# Recognition of SsrA-binding protein by a helical minibinder

The target was SsrA-binding protein from Enterobacteriaceae: MTKKKAHKPGSATIALNKRARHEYFIEEEFEAGLALQGWEVKSLRAGKANISDSYVLLRDGEAFLFGANITPMAVASTHVVCDPTRTRKLLLNQRELDSLYGRVNREGYTVVALSLYWKNAWCKVKIGVAKGKNSTINVQISKNANGRWIKHAS

The starting design was an 84-residue minibinder: EEEEEGLTEEERKAQRNNMINQMKLLMRWYGSKFSKKTRKKFAKAIKKFKKEAEKPYTLEGFRELRKKYRKVMREFIAVVNKAQ

Backbone model:
């Protein structure tokens, strides 16, 4: 059995959002595609990505990965304009999009990016419908008798 | 915490600038969908964040800035996504 380093080209995992599972209760996960430019594909194969400060935006019936960093390779930056943090479209079917839009209406819910990985040469993003475990502020959230999260003043 | 220690100073400065730009971008895209009160709240938060980001760089200061950024962004994104 051999250990594999996360930055190897062609590995299944490209990047993890390690804080997400610590900070959130993940209700359901979805696998999304990610719309990429050619220079981004090359950078991801080199492991040059960070999703720790990324967010999932819902806009006009679509979903986007906002604030994820893909660092251009030096040769790419001399040939094309590379915005490391450009907003990138998440590729989901309509049923999945409808589910995401409906489920974030509930108080305290959001969508988080969990990991970035290769699947059969396609870059995928695992996203999750999530509710915060620990308010970073006051731990004033508890579950009521109906299973819904509620916020307490402390 | 370990993540910030693994970044070069140049990378930390770039991330600082990016945090400001991301908040401004959300305001540009969604500000018209917010109530007047909500727009003022986030505009004040962006202004305060920019002032804190102008302070001389330290590693601890950068960690605190990221923590504040994450707090503001969780609220901002929640409001944005619910406005859909």
């Amino acid at each position: 059995m051999t250990k594999k380093k996360a930055h190897k080209p062609g590995s299944a995992t490209i990047a993890l959002n390690k804080r997400a599972r610590h900070e959130y209760f993940i209700e359901e996960e979805f696998e999304a595609g990610l719309a990429l430019q050619g220079w981004e594909v090359k950078s991801l194969r080199a492991g040059k990505a960070n999703i720790s400060d990324s967010y999932v935006l819902l806009r006009d019936g679509e979903a986007f990965l906002f604030g994820a960093n893909i660092t251009p390779m030096a040769v790419a930056s001399t040939h094309v304009v590379c915005d490391p943090t450009r907003t990138r479209k998440l590729l989901l079917n309509q049923r999945e999009l409808d589910s995401l839009y409906g489920r974030v209406n509930r108080e305290g819910y959001t969508v988080v990016a969990l990991s970035l990985y290769w699947k059969n040469a396609w870059c995928k993003v695992k996203i999750g419908v999530a509710k915060g475990k620990n308010s970073t502020i006051n731990v004033q959230i508890s579950k009521n008798a109906n299973g819904r999260w509620i916020k307490h003043a402390s | 915490e370990e993540e910030e220690e693994g970044l070069t100073e140049e990378e930390r400065k770039a991330q600082r600038n990016n945090m400001i730009n991301q908040m401004k971008l959300l305001m540009r895209w969604y500000g018209s969908k917010f109530s007047k009160k909500t727009r003022k709240k986030f505009a004040k938060a962006i202004k305060k964040f920019k002032k804190e980001a102008e302070k001389p760089y330290t590693l601890e200061g950068f960690r605190e800035l990221r923590k504040k950024y994450r707090k503001v962004m969780r609220e901002f994104i929640a409001v944005v996504n619910k406005a859909q």

The site centred on the target's strand residues Tyr55, Leu57 and Phe66, a largely hydrophobic patch bordered by Asp53, Arg59 and the loop from Asp83 to Thr87. Binder helix 1 lay over Phe66 and that loop, while helix 3 ran past the target's Tyr24 and Tyr55 toward Leu58. Throughout, target residues take three-letter names and binder residues are spelled out.

All structures and binding outcomes here were predictions, with no experimental measurements behind them. Each round edited the best design so far, called the parent sequence.

## Round 1: glutamine 22 to serine, tyrosine 30 to methionine

In helix 1, glutamine 22 lay against Phe66 and hydrogen-bonded to the Thr85 backbone, while tyrosine 30 rested on Arg59. Predicted affinity improved, and both edits were carried forward. Serine kept only the Phe66 contact, and methionine reached Leu57 as well as Arg59. A flexible, nonpolar chain may have fitted the patch better, though neither edit was tested alone.

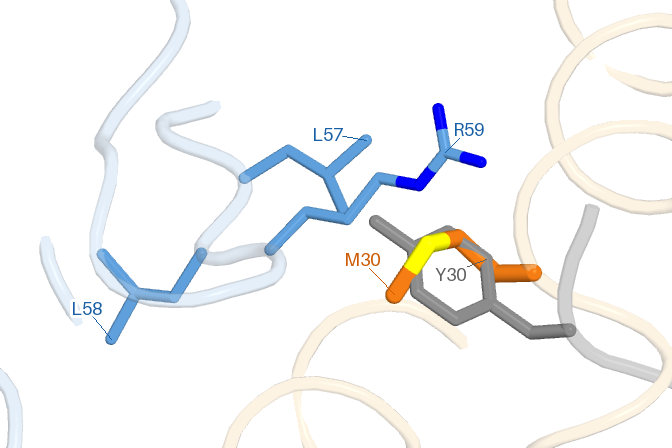
Tyrosine 30 to methionine beside Leu57 and Arg59, with the old side chain gray, the new one orange and target residues blue. Dashes in these pictures mark polar contacts in a single prediction; the discussion ignores those that don't recur across predictions.

## Round 2: leucine 25 to arginine, serine 32 to aspartate

Leucine 25 touched Phe66, and serine 32, further along helix 1, had no steady partner. In a word, the prediction was better, and this variant became the parent sequence. Arginine kept the Phe66 contact, formed a salt bridge with Asp83 and hydrogen-bonded to Thr85 and its backbone. Aspartate paired with Arg59. Together they probably helped by matching charges around the hydrophobic patch.

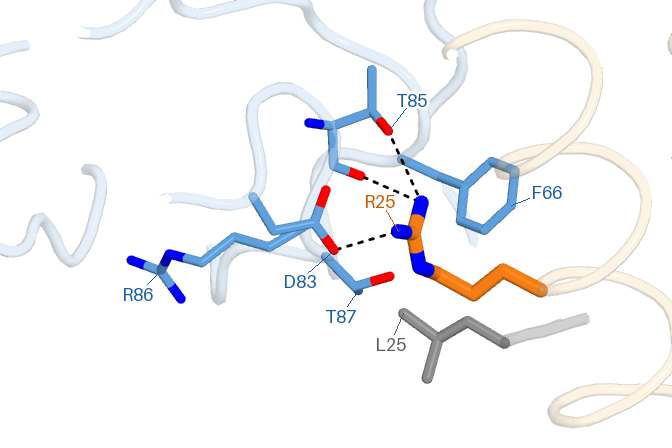
Leucine 25 to arginine, with Phe66, Asp83 and Thr85.

## Round 3: lysine 82 to glutamine, glutamine 84 to tryptophan

At the end of helix 3, lysine 82 paired with Glu107. The terminal glutamine 84 touched Leu58 and Val104 and hydrogen-bonded to the Leu58 backbone. Relative to the parent sequence, the variant was predicted to bind far worse. Glutamine 82 only grazed Glu107, and tryptophan lay along Leu58, Arg59 and Asp60. Added bulk apparently could not replace the salt bridge and hydrogen bond.

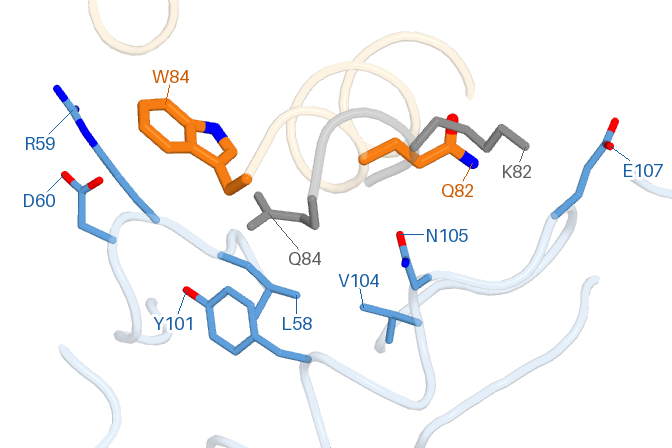
Glutamine 84 to tryptophan and lysine 82 to glutamine, with Leu58 and Glu107.

## Round 4: arginine 74 to asparagine, isoleucine 77 to leucine

In helix 3, arginine 74 paired with Glu23 and met Tyr24 through packing and a hydrogen bond. Isoleucine 77 covered Tyr55 and Leu57. With these edits, the binder ended up binding far worse in the model. Asparagine scarcely reached the target, and leucine kept only Tyr55. Either loss could have loosened the helix's hold.

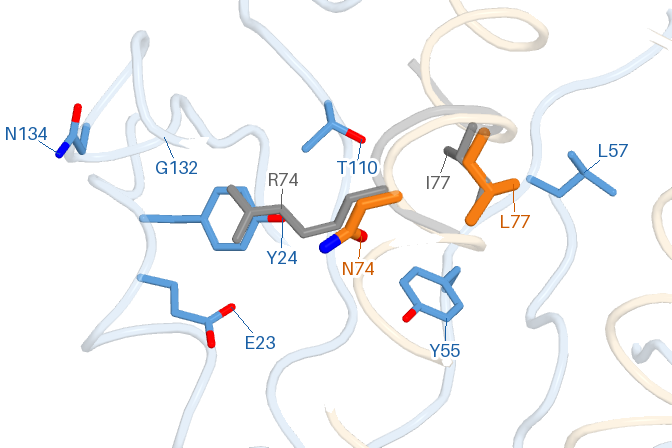
Arginine 74 to asparagine and isoleucine 77 to leucine, with Tyr24, Tyr55 and Leu57.

## Round 5: glutamate 75 to lysine, alanine 78 to histidine

Neither original residue, both in helix 3, made steady contact. Computed affinity, set against the parent sequence, came out behind. Lysine found no partner, and histidine brushed Val104 and Tyr109. Nearby, asparagine 81 lost its hydrogen bond to Thr110 and glutamine 84 its bond to Leu58, suggesting a disturbed helix end.

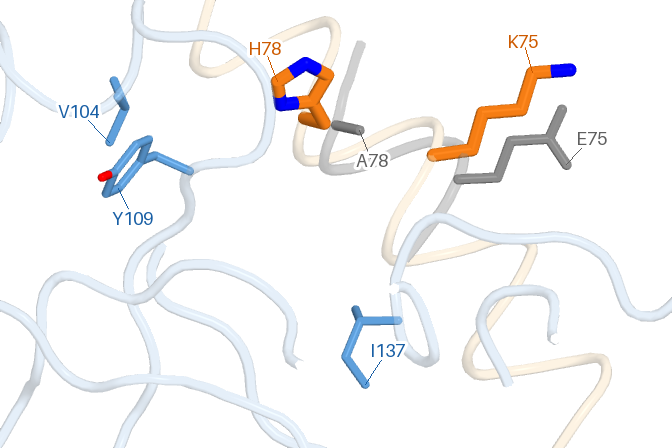
Alanine 78 to histidine and glutamate 75 to lysine, with Val104 and Tyr109.

## Round 6: aspartate 32 to glutamate, arginine 74 to lysine

Aspartate 32 paired with Arg59, and arginine 74 held Glu23 and Tyr24. Predicted affinity worsened. Both charges were conserved, yet both salt bridges disappeared, leaving only lysine's packing against Tyr24. These pairings seemed to depend on side-chain length and shape as well as charge.

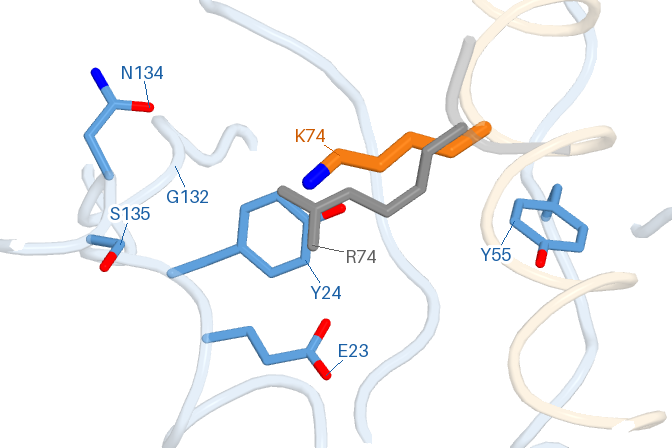
Arginine 74 to lysine, with Glu23 and Tyr24.

## Round 7: asparagine 18 to tyrosine, aspartate 32 to threonine

Asparagine 18, in helix 1, sat against Pro84 and Thr85, while aspartate 32 engaged Arg59. The computed verdict, in brief, was far worse. Tyrosine touched Thr85 and hydrogen-bonded to the Gly67 backbone, threonine had no partner, and the binder shifted on the target. The bulky ring, the lost salt bridge or both may have been responsible.

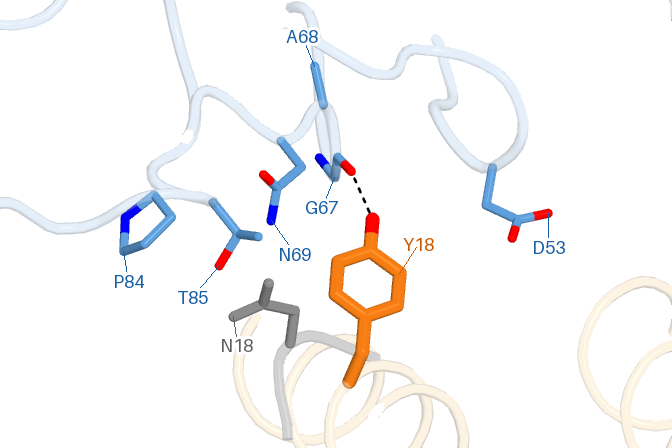
Asparagine 18 to tyrosine, with Gly67, Pro84 and Thr85.

## Round 8: glutamine 15 to leucine, asparagine 18 to phenylalanine

In helix 1, glutamine 15 skimmed Asn69, and asparagine 18 met Pro84 and Thr85. Relative to the parent sequence, weaker binding was expected. Leucine hardly reached Asp53, while phenylalanine contacted Asp53, Gly67 and Thr85. Tryptophan 29 lost Phe66 and methionine 30 lost Leu57, so the new packing may have come at the expense of the central patch.

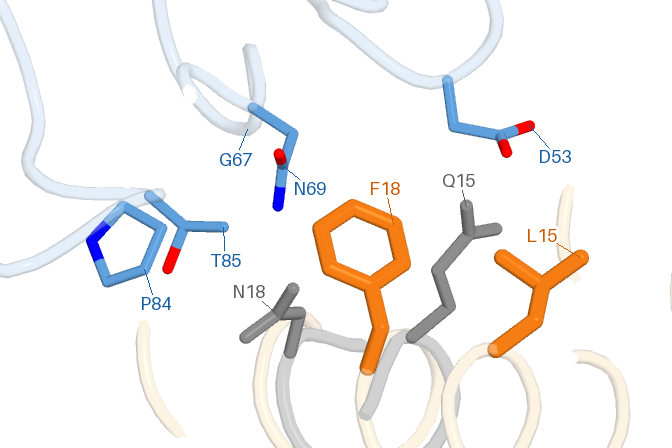
Asparagine 18 to phenylalanine and glutamine 15 to leucine, with Asp53, Gly67 and Thr85.

## Round 9: arginine 70 to glutamine, asparagine 81 to glycine

In helix 3, arginine 70 paired with Asp53 while lying against the like-charged Arg19. Asparagine 81 touched Val104 and hydrogen-bonded to Thr110. As for this pair of edits, modelled binding ended up far worse. Glutamine hydrogen-bonded to Asp53 and made a backbone hydrogen bond with Tyr55, but glycine held nothing. Its lack of a side chain and poor helix propensity offered a plausible explanation.

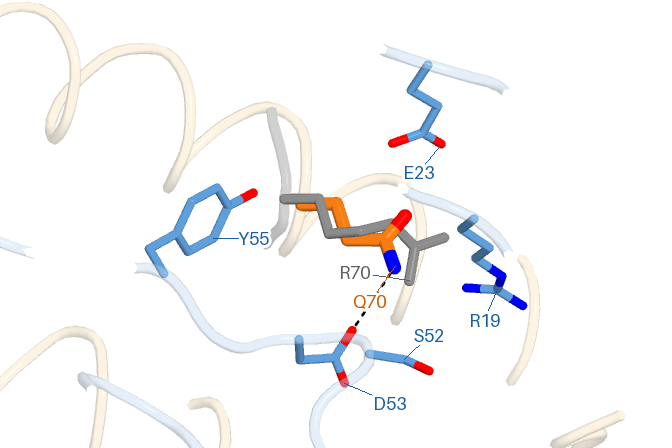
Arginine 70 to glutamine, with Arg19, Asp53 and Tyr55.

## Round 10: methionine 73 to tryptophan, arginine 74 to methionine

Methionine 73 lay on Tyr55 and Phe66, and neighbouring arginine 74 engaged Glu23 and Tyr24. The variant's predicted affinity fell behind that of the parent sequence. Tryptophan kept both aromatic partners and added Asp53 and Gly67, whereas methionine 74 made only glancing contact. The lost polar bonds may have outweighed the added packing, or the large ring may have fitted poorly.

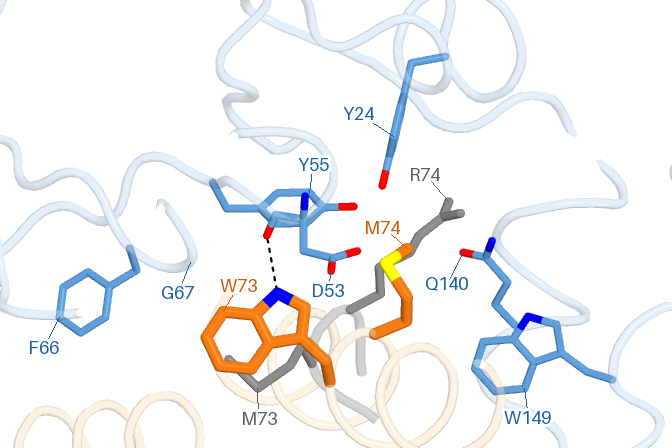
Methionine 73 to tryptophan and arginine 74 to methionine, with Tyr24, Tyr55 and Phe66.

## Round 11: tryptophan 29 to isoleucine, arginine 66 to lysine

Tryptophan 29, in helix 1, spanned Leu57, Arg59, Phe64, Phe66 and Thr87. Arginine 66, in helix 3, paired with Asp53. Computed affinity declined. Lysine preserved the salt bridge, but isoleucine packed against only Phe66 and Thr87, making loss of the broad ring the likelier cause.

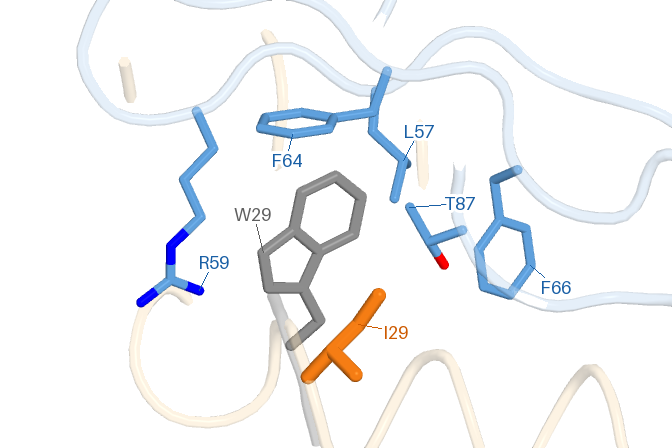
Tryptophan 29 to isoleucine, with Leu57, Phe64 and Phe66.

## Round 12: arginine 70 to histidine, lysine 82 to arginine

Arginine 70 formed a salt bridge with Asp53, as lysine 82 did with Glu107. In a word, the prediction was worse. Histidine packed and hydrogen-bonded with Arg19, Asp53 and Tyr55, while arginine 82 settled against Asn105. These contacts apparently did not make up for one or both lost bridges.

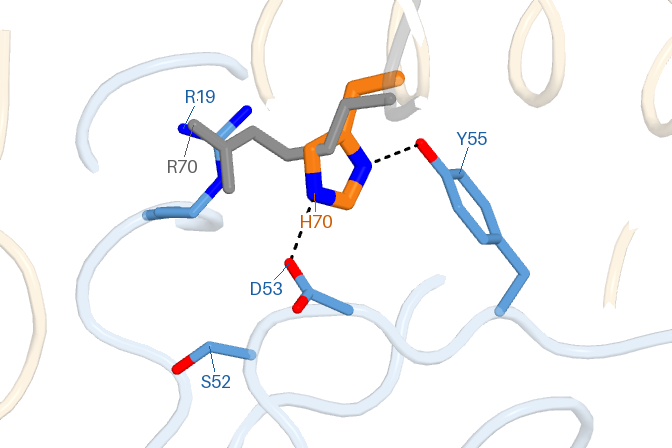
Arginine 70 to histidine, with Arg19, Asp53 and Tyr55.

## Round 13: glutamate 1 to serine, arginine 74 to lysine

Glutamate 1, in the opening loop, had no steady partner, while arginine 74 held Glu23 and Tyr24. The variant was predicted to bind about as well as the parent sequence, which was retained. Serine stayed free, and lysine only brushed Tyr24 and Tyr55. Positive charge near Glu23 may have sufficed without a steady salt bridge. This also pointed to glutamate 32 as the likelier liability in round 6.

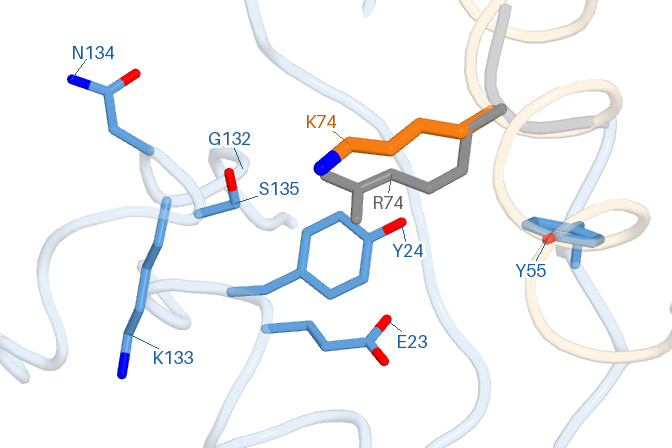
Arginine 74 to lysine, with Glu23, Tyr24 and Tyr55.

## Round 14: serine 22 to valine, arginine 25 to glutamine

Both original residues touched Phe66, and arginine 25 also engaged Asp83 and Thr85. With these edits, the binder ended up with weaker predicted binding. Valine added Gly67 and Thr85. Glutamine kept Phe66 and hydrogen-bonded to Thr87 and the loop backbone but lost Asp83, suggesting that the charge at position 25 mattered.

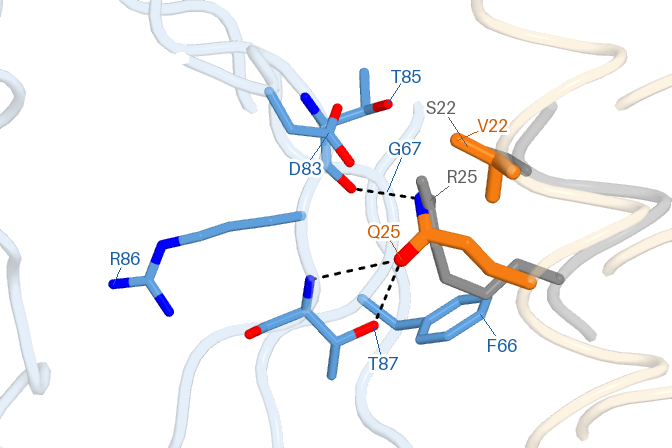
Arginine 25 to glutamine and serine 22 to valine, with Phe66, Asp83 and Thr87.

## Round 15: glutamate 1 to tyrosine, arginine 70 to glutamine

Glutamate 1 made no lasting contact, and arginine 70 met both Arg19 and Asp53. Computed affinity came out about even, and the parent sequence stayed. Tyrosine found no partner, while glutamine hydrogen-bonded to Asp53 and Tyr55. Relief from Arg19's repulsion may have balanced the lost salt bridge. By inference, glycine 81 was the main cost in round 9.

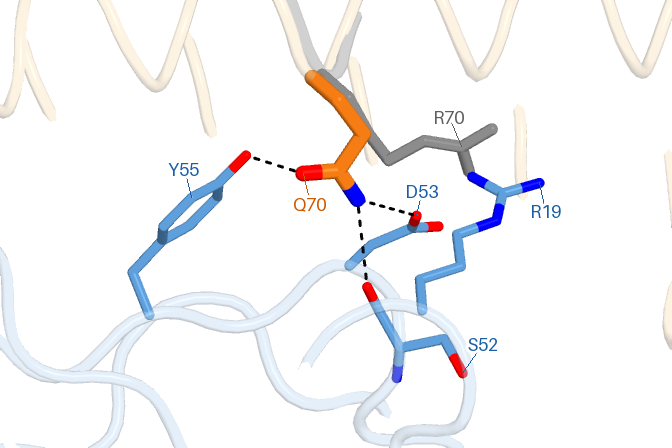
Arginine 70 to glutamine, with Arg19, Asp53 and Tyr55.

## Round 16: tryptophan 29 to phenylalanine, glutamine 84 to methionine

Tryptophan 29 stretched from the hydrophobic patch to Thr87, and glutamine 84 hydrogen-bonded to the Leu58 backbone. Predicted affinity dropped steeply. Phenylalanine kept Leu57, Arg59 and Phe64 but missed Phe66 and Thr87. Methionine lay against Leu58, Tyr101 and Val104 without the hydrogen bond. Both the smaller ring and the missing amide could have contributed.

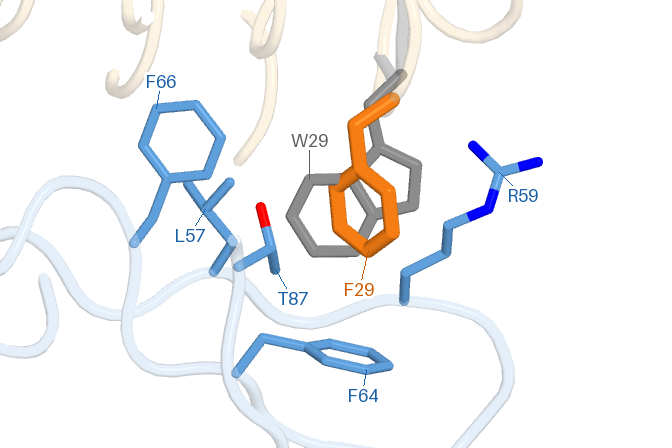
Tryptophan 29 to phenylalanine, with Phe64, Phe66 and Thr87.

## Round 17: arginine 66 to lysine, arginine 74 to histidine

Arginine 66 paired with Asp53, and arginine 74 engaged Glu23 and Tyr24. The modelled result, in short, was far worse. Lysine kept its bridge, while histidine kept the Tyr24 interactions but lost Glu23. Since histidine is mostly uncharged, this fitted a need for positive charge at position 74, although a cost from lysine 66 remained possible.

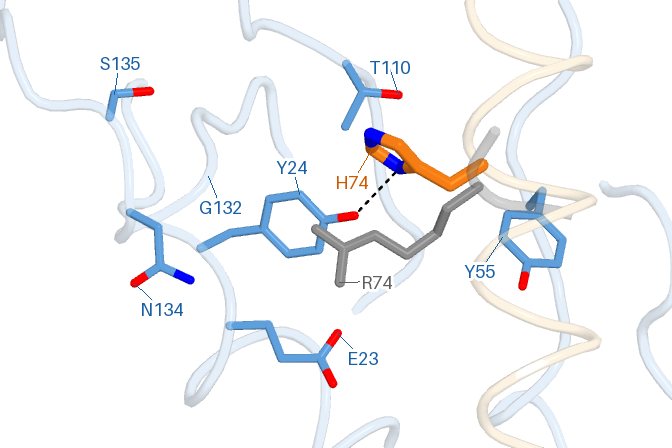
Arginine 74 to histidine, with Glu23 and Tyr24.

## Round 18: lysine 71 to asparagine, glutamine 84 to valine

Lysine 71, in helix 3, grazed Asn138, while glutamine 84 held Leu58 and Val104. Relative to the parent sequence, far weaker binding was predicted. Asparagine had no steady partner, and valine touched Leu58 and Tyr101 without the backbone hydrogen bond. Every replacement of glutamine 84 had lost that bond, suggesting that it mattered.

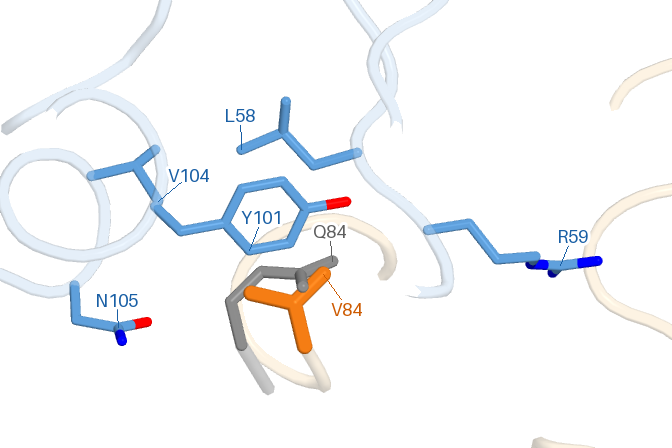
Glutamine 84 to valine, with Leu58, Tyr101 and Val104.

## Round 19: serine 22 to valine, arginine 74 to glutamine

Serine 22 rested on Phe66, and arginine 74 held Glu23 and Tyr24. As for these edits, computed binding ended up worse. Valine again added Gly67 and Thr85, glutamine scarcely met the target, and aspartate 32 lost its bridge to Arg59. Removing the charge at position 74 was a plausible cause, though valine may have shared the blame.

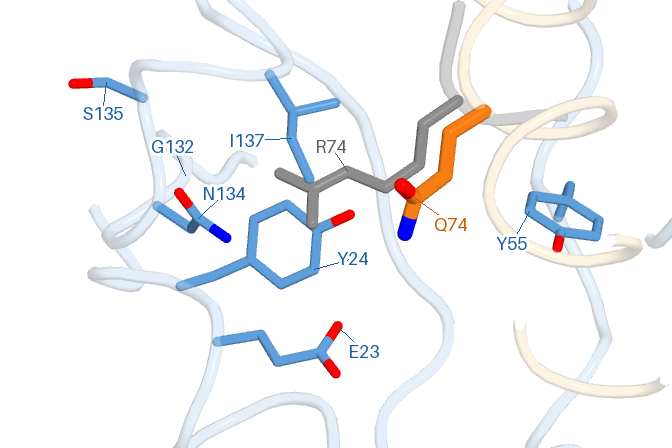
Arginine 74 to glutamine, with Glu23, Tyr24 and Tyr55.

## The final design

The best design came from round 2 and was predicted to bind far better than the start, with a confidently modelled interface. It carried glutamine 22 to serine, leucine 25 to arginine, tyrosine 30 to methionine and serine 32 to aspartate, all in helix 1.

Its sequence was: EEEEEGLTEEERKAQRNNMINSMKRLMRWMGDKFSKKTRKKFAKAIKKFKKEAEKPYTLEGFRELRKKYRKVMREFIAVVNKAQ

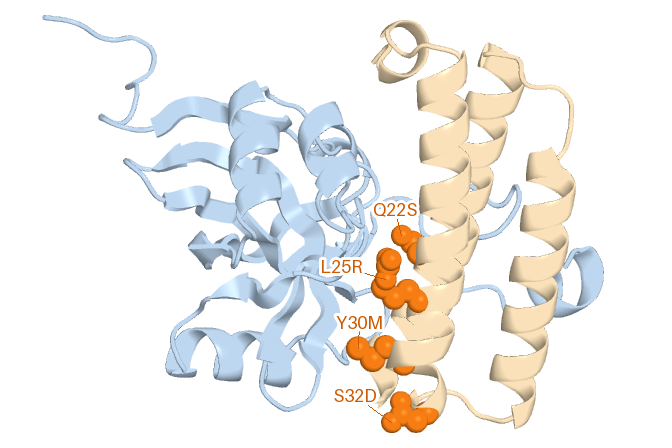
The final complex, with the target pale blue, the binder pale orange and side chains that differ from the start as orange spheres.

## What the target wanted from a binder

Because edits came in pairs, preferences at single positions remained inferences. The predictions favored hydrophobic cover over Tyr55, Leu57 and Phe66, supplied by the broad ring of tryptophan 29 together with leucine 26, methionines 30 and 73 and isoleucine 77, with a small serine at position 22.

Around that patch they favored complementary charges: arginine 25 for Asp83, aspartate 32 for Arg59, arginine 66 for Asp53, lysine 82 for Glu107, and arginine or lysine at position 74 near Glu23. At the binder's C-terminal end they favored amides, with asparagine 81 bonding to Thr110 and glutamine 84 to the Leu58 backbone. Position 1 appeared tolerant, and position 70 accepted glutamine.

The predictions disfavored variants with aromatic rings at position 18, smaller side chains at 29, glutamate or threonine at 32, uncharged residues at 74, glycine at 81 or hydrophobic residues at 84. Extra packing repeatedly failed to improve predicted binding when a salt bridge or hydrogen bond was given up alongside it.